# Shaping a minibinder against a TraR/DksA family regulator

The target is a TraR/DksA family transcriptional regulator from Gammaproteobacteria, or possibly one domain of it. The site lies mostly on helices and mixes hydrophobic, polar and charged side chains.

Target sequence: MPDRNAVRERLLAKRDELEERVRRIDRDLHKRDEPMSADFAEQVVEQENLDVLYSLEAEGRTELARVERALERIATDEYTVCSRCGKTIAPQRLEAIPHADTCIRCAD

Starting minibinder, 71 residues: GLPEEDVYERPVDFLDDDDELKVATVRFYLVGGRLTARAELLGDAADDAAAEERAERIARRLLRRLRRRFR

This is the structural model for those sequences.
């Protein structure tokens, strides 16, 4: 079992980071009152970047939810248990990705 | 700025040909107005060129998937 206090600290730091990144992406998306002017080719590139930024914001919110669930799970015997297949999640995976809730075979 | 930092980052992992776990950080950032994704291997795998190449492919695939998800 990993050191629960160390894992909690990493999860809390990750939560703070994700909240900040999501807020910054949202601000960037919200503050574009005007597209960059004039050059139609630049406007097309800007729209493609905005589409990806919307997707990153959604991804960040999803990952934030996983961190919140991991904070709940570290207090239980189920923290190390894959939510899909029930097998133990490899310790090396949890060291690298403390909010993982699946083993690598079940990960999408 | 550099970009002051990347816009977003997340971990990814994969099993290499020897079934050993490799971990990378995928970072997304703007370069000249374009969103880019890069991977950085973690730990003692940093000298492993094959793992580095695979991590970069994962990063590019993830960026492409994010673009399709919105469209």
């Amino acid at each position: 079992m990993p050191d629960r206090n160390a894992v909690r600290e990493r999860l809390l730091a990750k939560r703070d980071e994700l909240e900040e990144r999501v807020r910054r992406i949202d601000r960037d998306l919200h503050k574009r009152d005007e597209p960059m002017s004039a050059d139609f080719a630049e406007q097309v590139v800007e729209q493609e970047n905005l589409d990806v930024l919307y997707s990153l914001e959604a991804e960040g919110r999803t990952e934030l939810a996983r961190v919140e669930r991991a904070l709940e799970r570290i207090a239980t015997d189920e923290y190390t248990v894959c939510s899909r297949c029930g097998k133990t999640i490899a310790p090396q995976r949890l060291e690298a990705i403390p909010h993982a809730d699946t083993c690598i075979r079940c990960a999408d | 700025g550099l970009p002051e930092e990347d816009v977003y980052e997340r971990p990814v992992d994969f099993l290499d040909d020897d079934d050993e776990l490799k971990v990378a950080t995928v970072r997304f950032y703007l370069v000249g107005g374009r969103l880019t994704a890069r991977a950085e291997l973690l730990g003692d795998a940093a000298d492993d060129a094959a793992a580095e190449e695979r991590a970069e492919r994962i990063a590019r695939r993830l960026l492409r998937r994010l673009r399709r998800r919105f469209r």

Every structure and binding effect described here is computed, not measured. Each design makes one or more swaps in the incumbent, the best binder so far. Target residues are labelled as such; all others belong to the binder.

## Design 1: Glu5→Pro, Leu15→Pro and Arg71→Asp

Can this variant out-bind the starting design?

Result: No, it is predicted to fall short. On the first strand, Pro15 only grazes target Ile104, where leucine packs, and Pro5 gives up a marginal contact. Asp71 loses the terminal arginine's salt bridge to target Glu48. These losses, or proline's poor fit in strands, could each contribute.

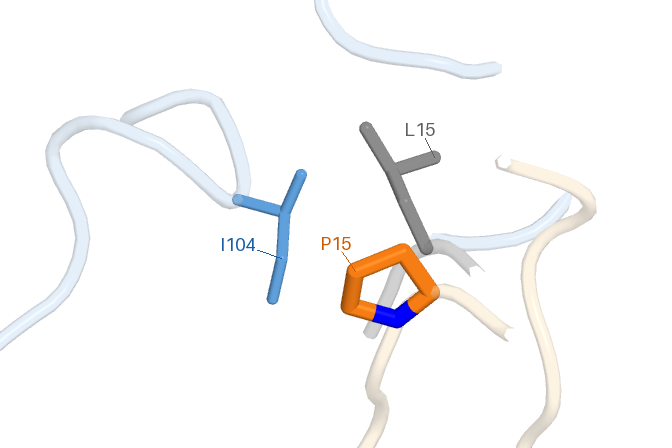
Leu15→Pro beside target Ile104, with the old side chain gray, the new one orange and the target blue. Here and below, any dashes link polar atoms that lie close in one sampled model; the text follows the consensus of the predictions, so the two can differ.

## Design 2: Asp13→Pro

Does this swap favor binding or disfavor it?

Result: The prediction disfavors it. Asp13, on the first strand, forms a salt bridge with target Arg93 and rests against target Ile97. Proline keeps neither contact, and nearby Pro11 also leaves target Ile97. New contacts at Tyr8 apparently cannot compensate.

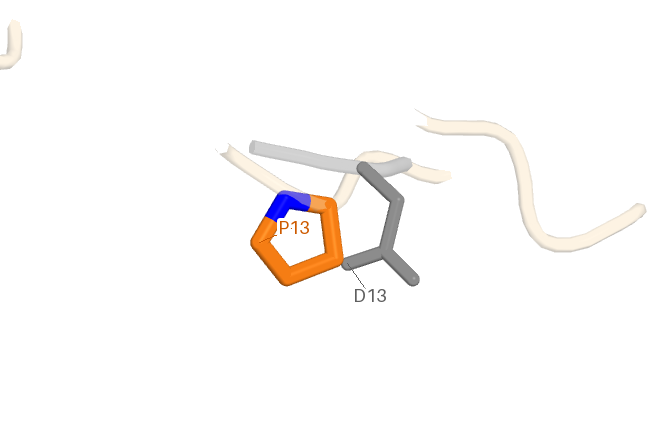
Asp13→Pro, with the old binder laid onto the new pose and no target residue near enough to draw.

## Design 3: Val7→Glu and Arg34→Thr

Before these swaps go on an order sheet, do they hurt binding?

Result: Yes, modelled binding suffers. Glu7 loses valine's hydrophobic contact with target Ile25, while the shorter Thr34, on the third strand, misses target Val45. Gly33 and Leu35 also lose their backbone hydrogen bonds to target Asn49. Either swap could be responsible.

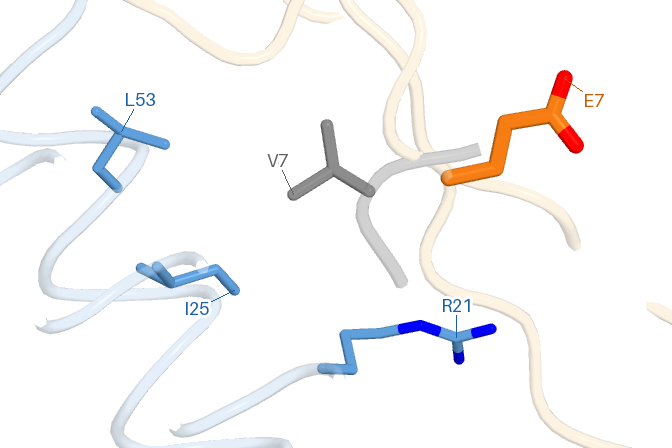
Val7→Glu with target Arg21, Ile25 and Leu53.

## Design 4: Phe70→His

If we introduce this swap, should we expect the binder to improve?

Result: Yes, improvement is expected, and this becomes the incumbent. Near the end of the binder's helix, Phe70 lies against target Tyr54, whereas the more polar histidine only brushes target Ser55. Glu9 gains a backbone hydrogen bond to target Arg21, and Leu66 reaches target Val52. Both gains also appear in design 1, so the contacts do not clearly explain the improvement.

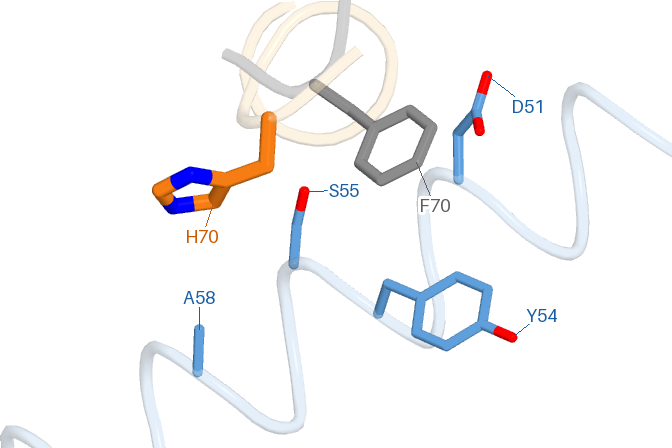
Phe70→His with target Asp51, Tyr54, Ser55 and Ala58.

## Design 5: Glu5→Arg, Val7→Leu and Leu35→Ile

Do these swaps disrupt association with the target?

Result: No, they are predicted to promote it, and all three carry forward. Arg5 pairs with target Asp28, where glutamate has no stable partner. The backbone hydrogen bond at position 7 moves from target Arg24 to target Arg21, and Ile35 preserves leucine's contacts with target Asn49, Val52 and Leu53. The new charge pair is a plausible contributor, though no design isolates it.

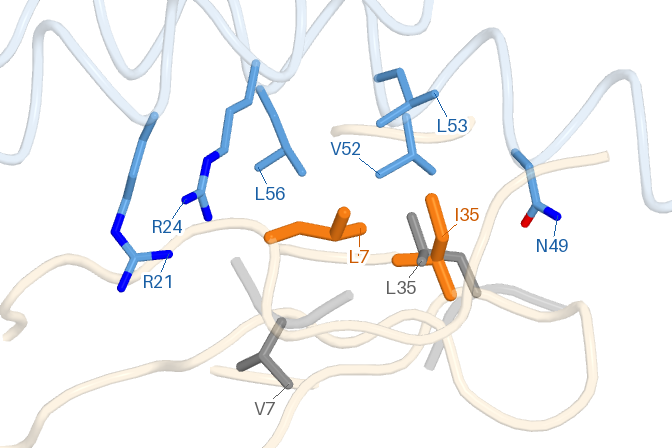
Leu35→Ile and Val7→Leu with target Arg21, Arg24, Asn49, Val52, Leu53 and Leu56.

## Design 6: Gly33→Val and Ile35→Asp

In which direction do these swaps shift affinity?

Result: Sharply downward, by prediction. In the incumbent, loop residue Gly33 and strand residue Ile35 both make backbone hydrogen bonds to target Asn49. The variant cannot be placed reliably, so its contacts are unknown. Aspartate would put a charge against hydrophobic target Val52 and Leu53, and valine may resist a loop shape that glycine allows.

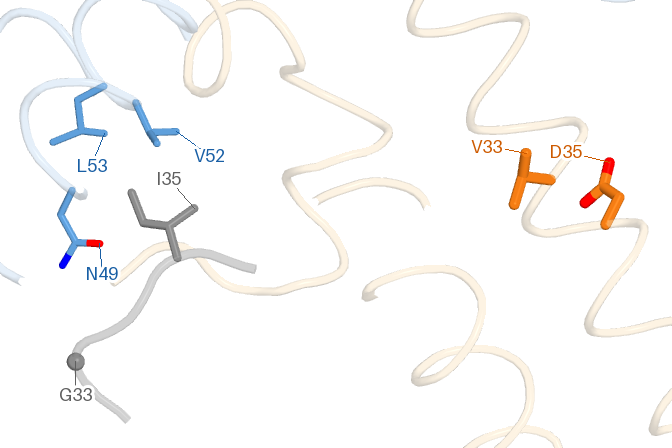
Ile35→Asp and Gly33→Val laid onto the earlier design's pose, with target Asn49, Val52 and Leu53.

## Design 7: Glu9→Asp

Can the Asp9 variant out-bind the incumbent?

Result: No, the prediction is a tie, so Glu9 stays. The shorter acid gains a salt bridge to target Arg21 but remains near the negative charge of target Glu17. An extra salt bridge need not bring a net benefit.

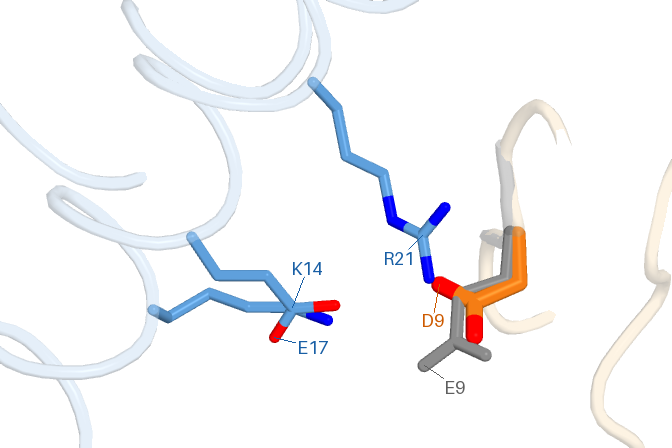
Glu9→Asp with target Lys14, Glu17 and Arg21.

## Design 8: Tyr8→Ser

Is binding favored or disfavored by this swap?

Result: Computed binding is disfavored. From the first strand, Tyr8 spreads across target Leu18, Arg21, Leu56, Glu59 and Gly60, hydrogen-bonding to target Glu63 and the backbone of target Glu59. Serine retains only the contact with target Leu56, and is probably too small to fill this space between helices.

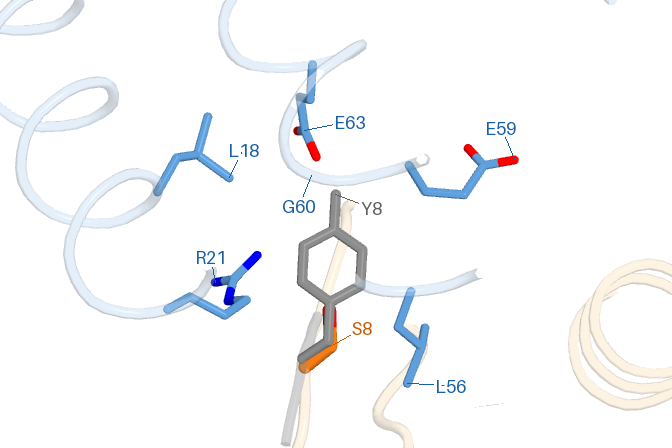
Tyr8→Ser with target Leu18, Arg21, Leu56, Glu59, Gly60 and Glu63.

## Design 9: Asp6→Glu

Would ordering the binder with this swap cost us any binding?

Result: No, it is essentially neutral in the model, and Asp6 stays. Either acid forms a salt bridge from the first strand to target Arg21, whose flexible side chain presumably accommodates both lengths. Elsewhere, Arg34 loses its bridge to target Glu48 without evident cost.

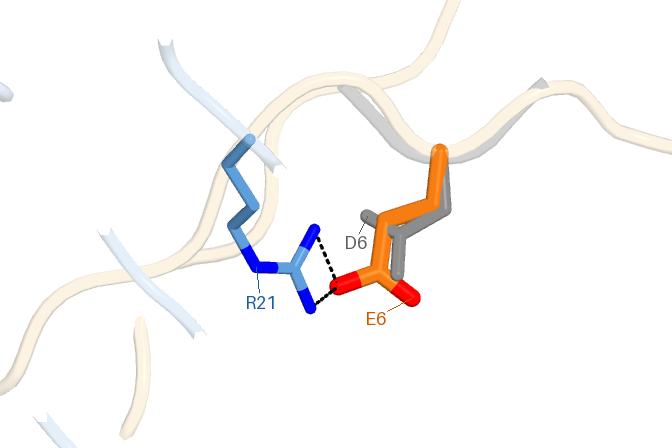
Asp6→Glu beside target Arg21.

## Design 10: Leu30→Glu and Leu66→Lys

Should we expect a better binder from this pair?

Result: Yes, stronger binding is expected, and both swaps enter the incumbent. On the helix, Leu66 lies against target Ser55, Leu56 and Glu59. Lysine packs along target Val52, Ser55 and Leu56, hydrogen-bonds to that serine and forms a salt bridge with target Glu59. Its hydrocarbon stem and charged tip seem suited to this mixed surface. Position 30, on the second strand, only skims target Asn49 before and after, though it may still contribute.

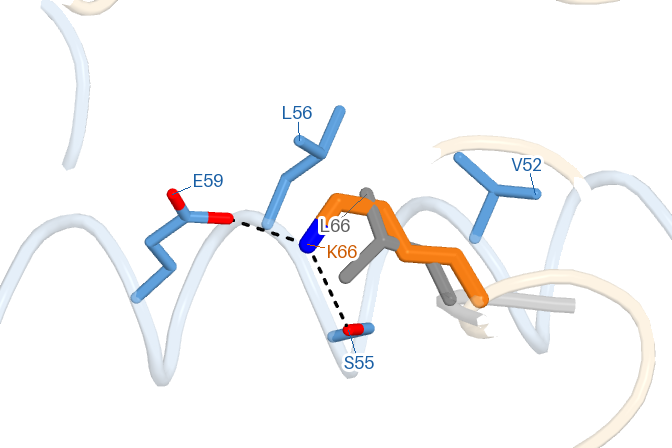
Leu66→Lys with target Val52, Ser55, Leu56 and Glu59.

## Design 11: Phe28→Leu

Does this swap disrupt the binder's association with the target?

Result: Yes, predicted association is severely disrupted. Both side chains reach from the second strand to target Leu56, but the surroundings change. Leu7 leaves that same residue, Arg34 loses its bridge to target Glu48, and Ile35 loses its backbone hydrogen bond to target Asn49. The broad ring may brace neighboring contacts in a way leucine cannot.

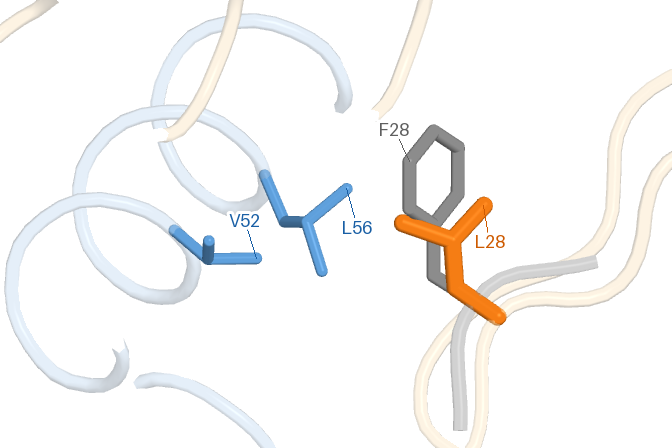
Phe28→Leu with target Val52 and Leu56.

## Design 12: Phe28→Tyr

Which way does this swap move affinity?

Result: Neither way; predicted affinity is about unchanged, and Phe28 stays. Tyrosine also rests on target Leu56, although Leu7 loses its contact there and Lys66 loses its hydrogen bond to target Ser55. Set beside design 11, this suggests that ring size and shape matter more than hydrophobicity alone.

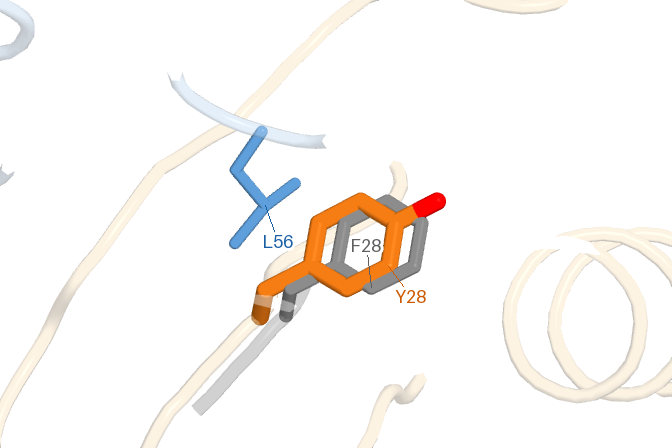
Phe28→Tyr beside target Leu56.

## Design 13: Tyr8→Leu and Lys66→Phe

Can this double variant bind more tightly than the incumbent?

Result: No, it ties in the model, and neither swap is kept. Leu8 still covers target Leu56, Glu59 and Gly60, but gives up target Leu18, Arg21 and Glu63. Phe66 covers lysine's patch, replacing the salt bridge to target Glu59 with packing. Both positions may mainly need enough bulk, although one swap could be masking the other's cost.

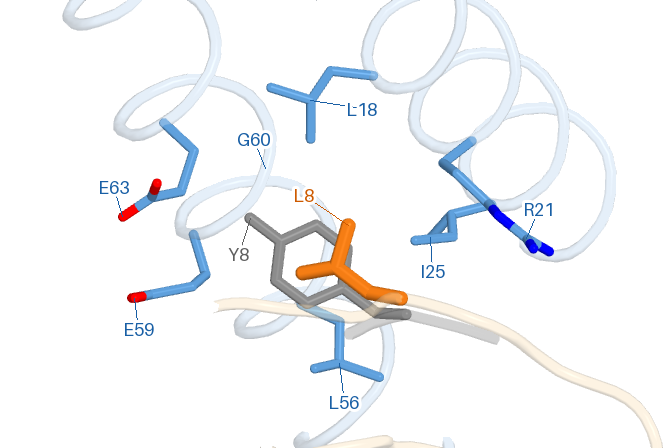
Tyr8→Leu with target Leu18, Arg21, Ile25, Leu56, Glu59, Gly60 and Glu63.

## Design 14: Leu7→Gln, Phe28→Val and Ile35→Leu

Does this combination favor binding or work against it?

Result: It strongly disfavors predicted binding. Polar Gln7 loses leucine's packing against target Leu53 and Leu56. Val28 still meets target Leu56 but has no ring, and Leu35 keeps isoleucine's contacts. Arg5 also parts from target Asp28. Design 11 makes the missing ring a suspect, though the other swaps may add to the damage.

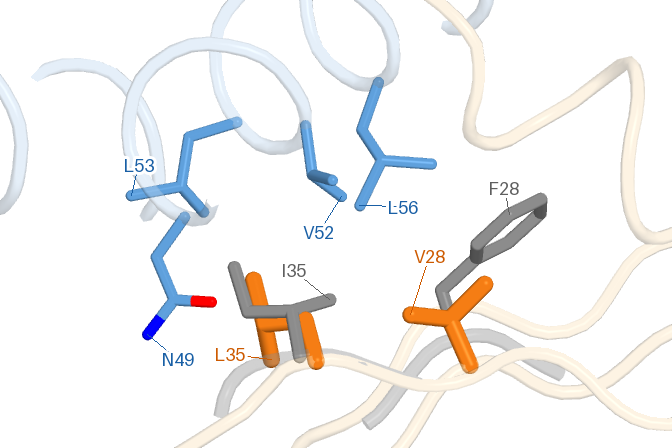
Ile35→Leu and Phe28→Val with target Asn49, Val52, Leu53 and Leu56.

## Design 15: Arg10→Met

Before anyone orders this variant, does the swap hurt binding?

Result: No, its computed effect is essentially neutral, and Arg10 stays. This first-strand position trades a salt bridge with target Glu59 for packing against the same residue. A long side chain appears to serve here even without a charge.

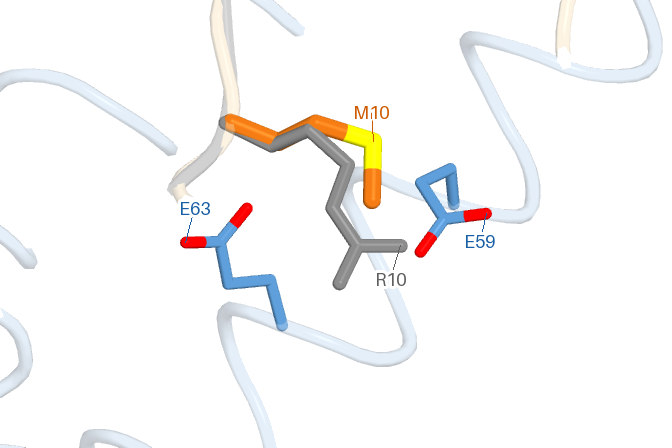
Arg10→Met with target Glu59 and Glu63.

## Design 16: Arg10→Pro and Ile35→Asn

If we make both swaps, should the binder improve?

Result: No, expect a large decline. Pro10 loses contact with target Glu59 and may distort the strand. Asn35 adds hydrogen bonds to target Asn49 and still touches target Val52, but no longer packs against target Leu53. A polar group may suit this hydrophobic patch poorly, though its effect cannot be separated from the proline's.

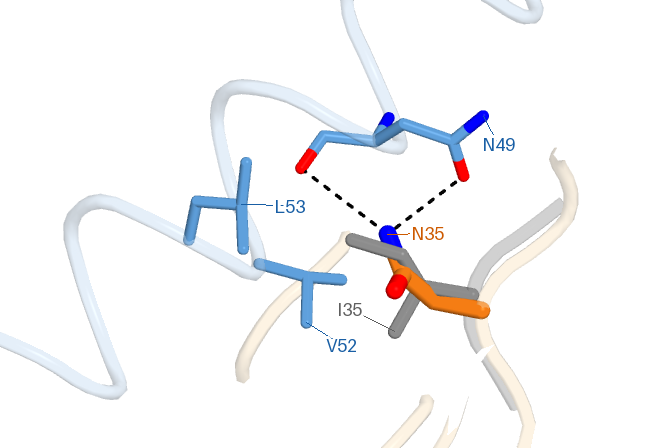
Ile35→Asn with target Asn49, Val52 and Leu53.

## Design 17: Arg34→Gln, Arg67→Phe and Arg71→Ser

Does replacing these arginines disrupt association?

Result: Yes, modelled association is disrupted. Gln34 loses the packing against target Val45 and the salt bridge to target Glu48. On the helix, Phe67 leaves target Glu48 and only grazes target Ser55 and Glu59, while Ser71 drops a faint contact with target Asp51. Removing positive charge beside this acidic stretch is a plausible collective cause.

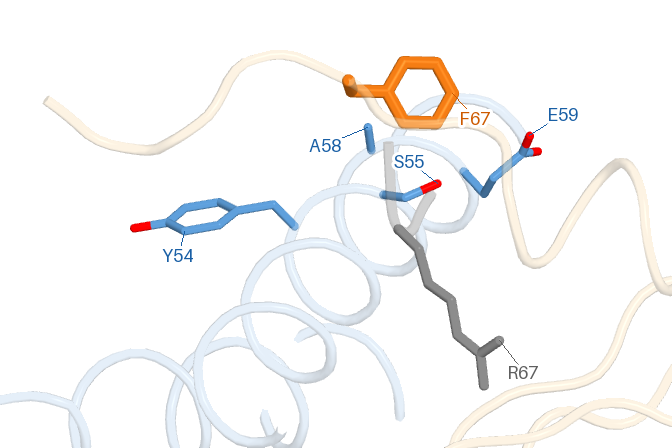
Arg67→Phe with target Tyr54, Ser55, Ala58 and Glu59, the old binder laid onto the new pose.

## The final incumbent

The best overall is design 10, which carries Glu5→Arg, Val7→Leu, Leu30→Glu, Leu35→Ile, Leu66→Lys and Phe70→His. It is predicted to bind far better than the start, with a confidently modelled interface.

Final sequence: GLPERDLYERPVDFLDDDDELKVATVRFYEVGGRITARAELLGDAADDAAAEERAERIARRLLRRKRRRHR

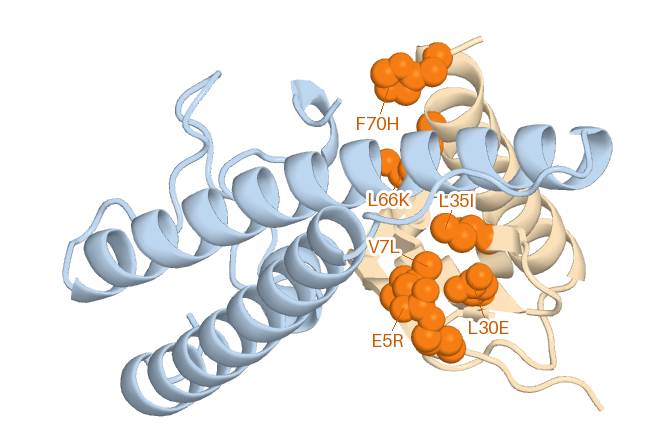
The whole final complex, with the target pale blue, the binder pale orange and side chains that differ from the start as orange spheres.

## What this target wants from a binder

The predictions favor a well-packed center over target Val52, Leu53 and Leu56. Single swaps give the clearest guidance: an aromatic ring at binder position 28, either Phe or Tyr, and a large side chain at 8. Combined swaps suggest hydrophobic residues at 7 and 35, with Gly33 and residue 35 offering their backbones to target Asn49. Position 66 accommodates lysine or, alongside Leu8, phenylalanine.

Around that center, the predictions favor complementary charges, including Asp13 against target Arg93 and, less certainly, Arg5 against target Asp28 and arginines near target Glu48. Either acid serves at 6 and 9, and methionine can replace Arg10. Histidine is preferred to phenylalanine at 70, for reasons the contacts leave unclear.

The modelled outcomes argue against shrinking position 8 to serine or removing the ring at 28. Mostly through combined swaps, they also caution against new prolines in the first strand and polar or charged side chains at 7 and 35.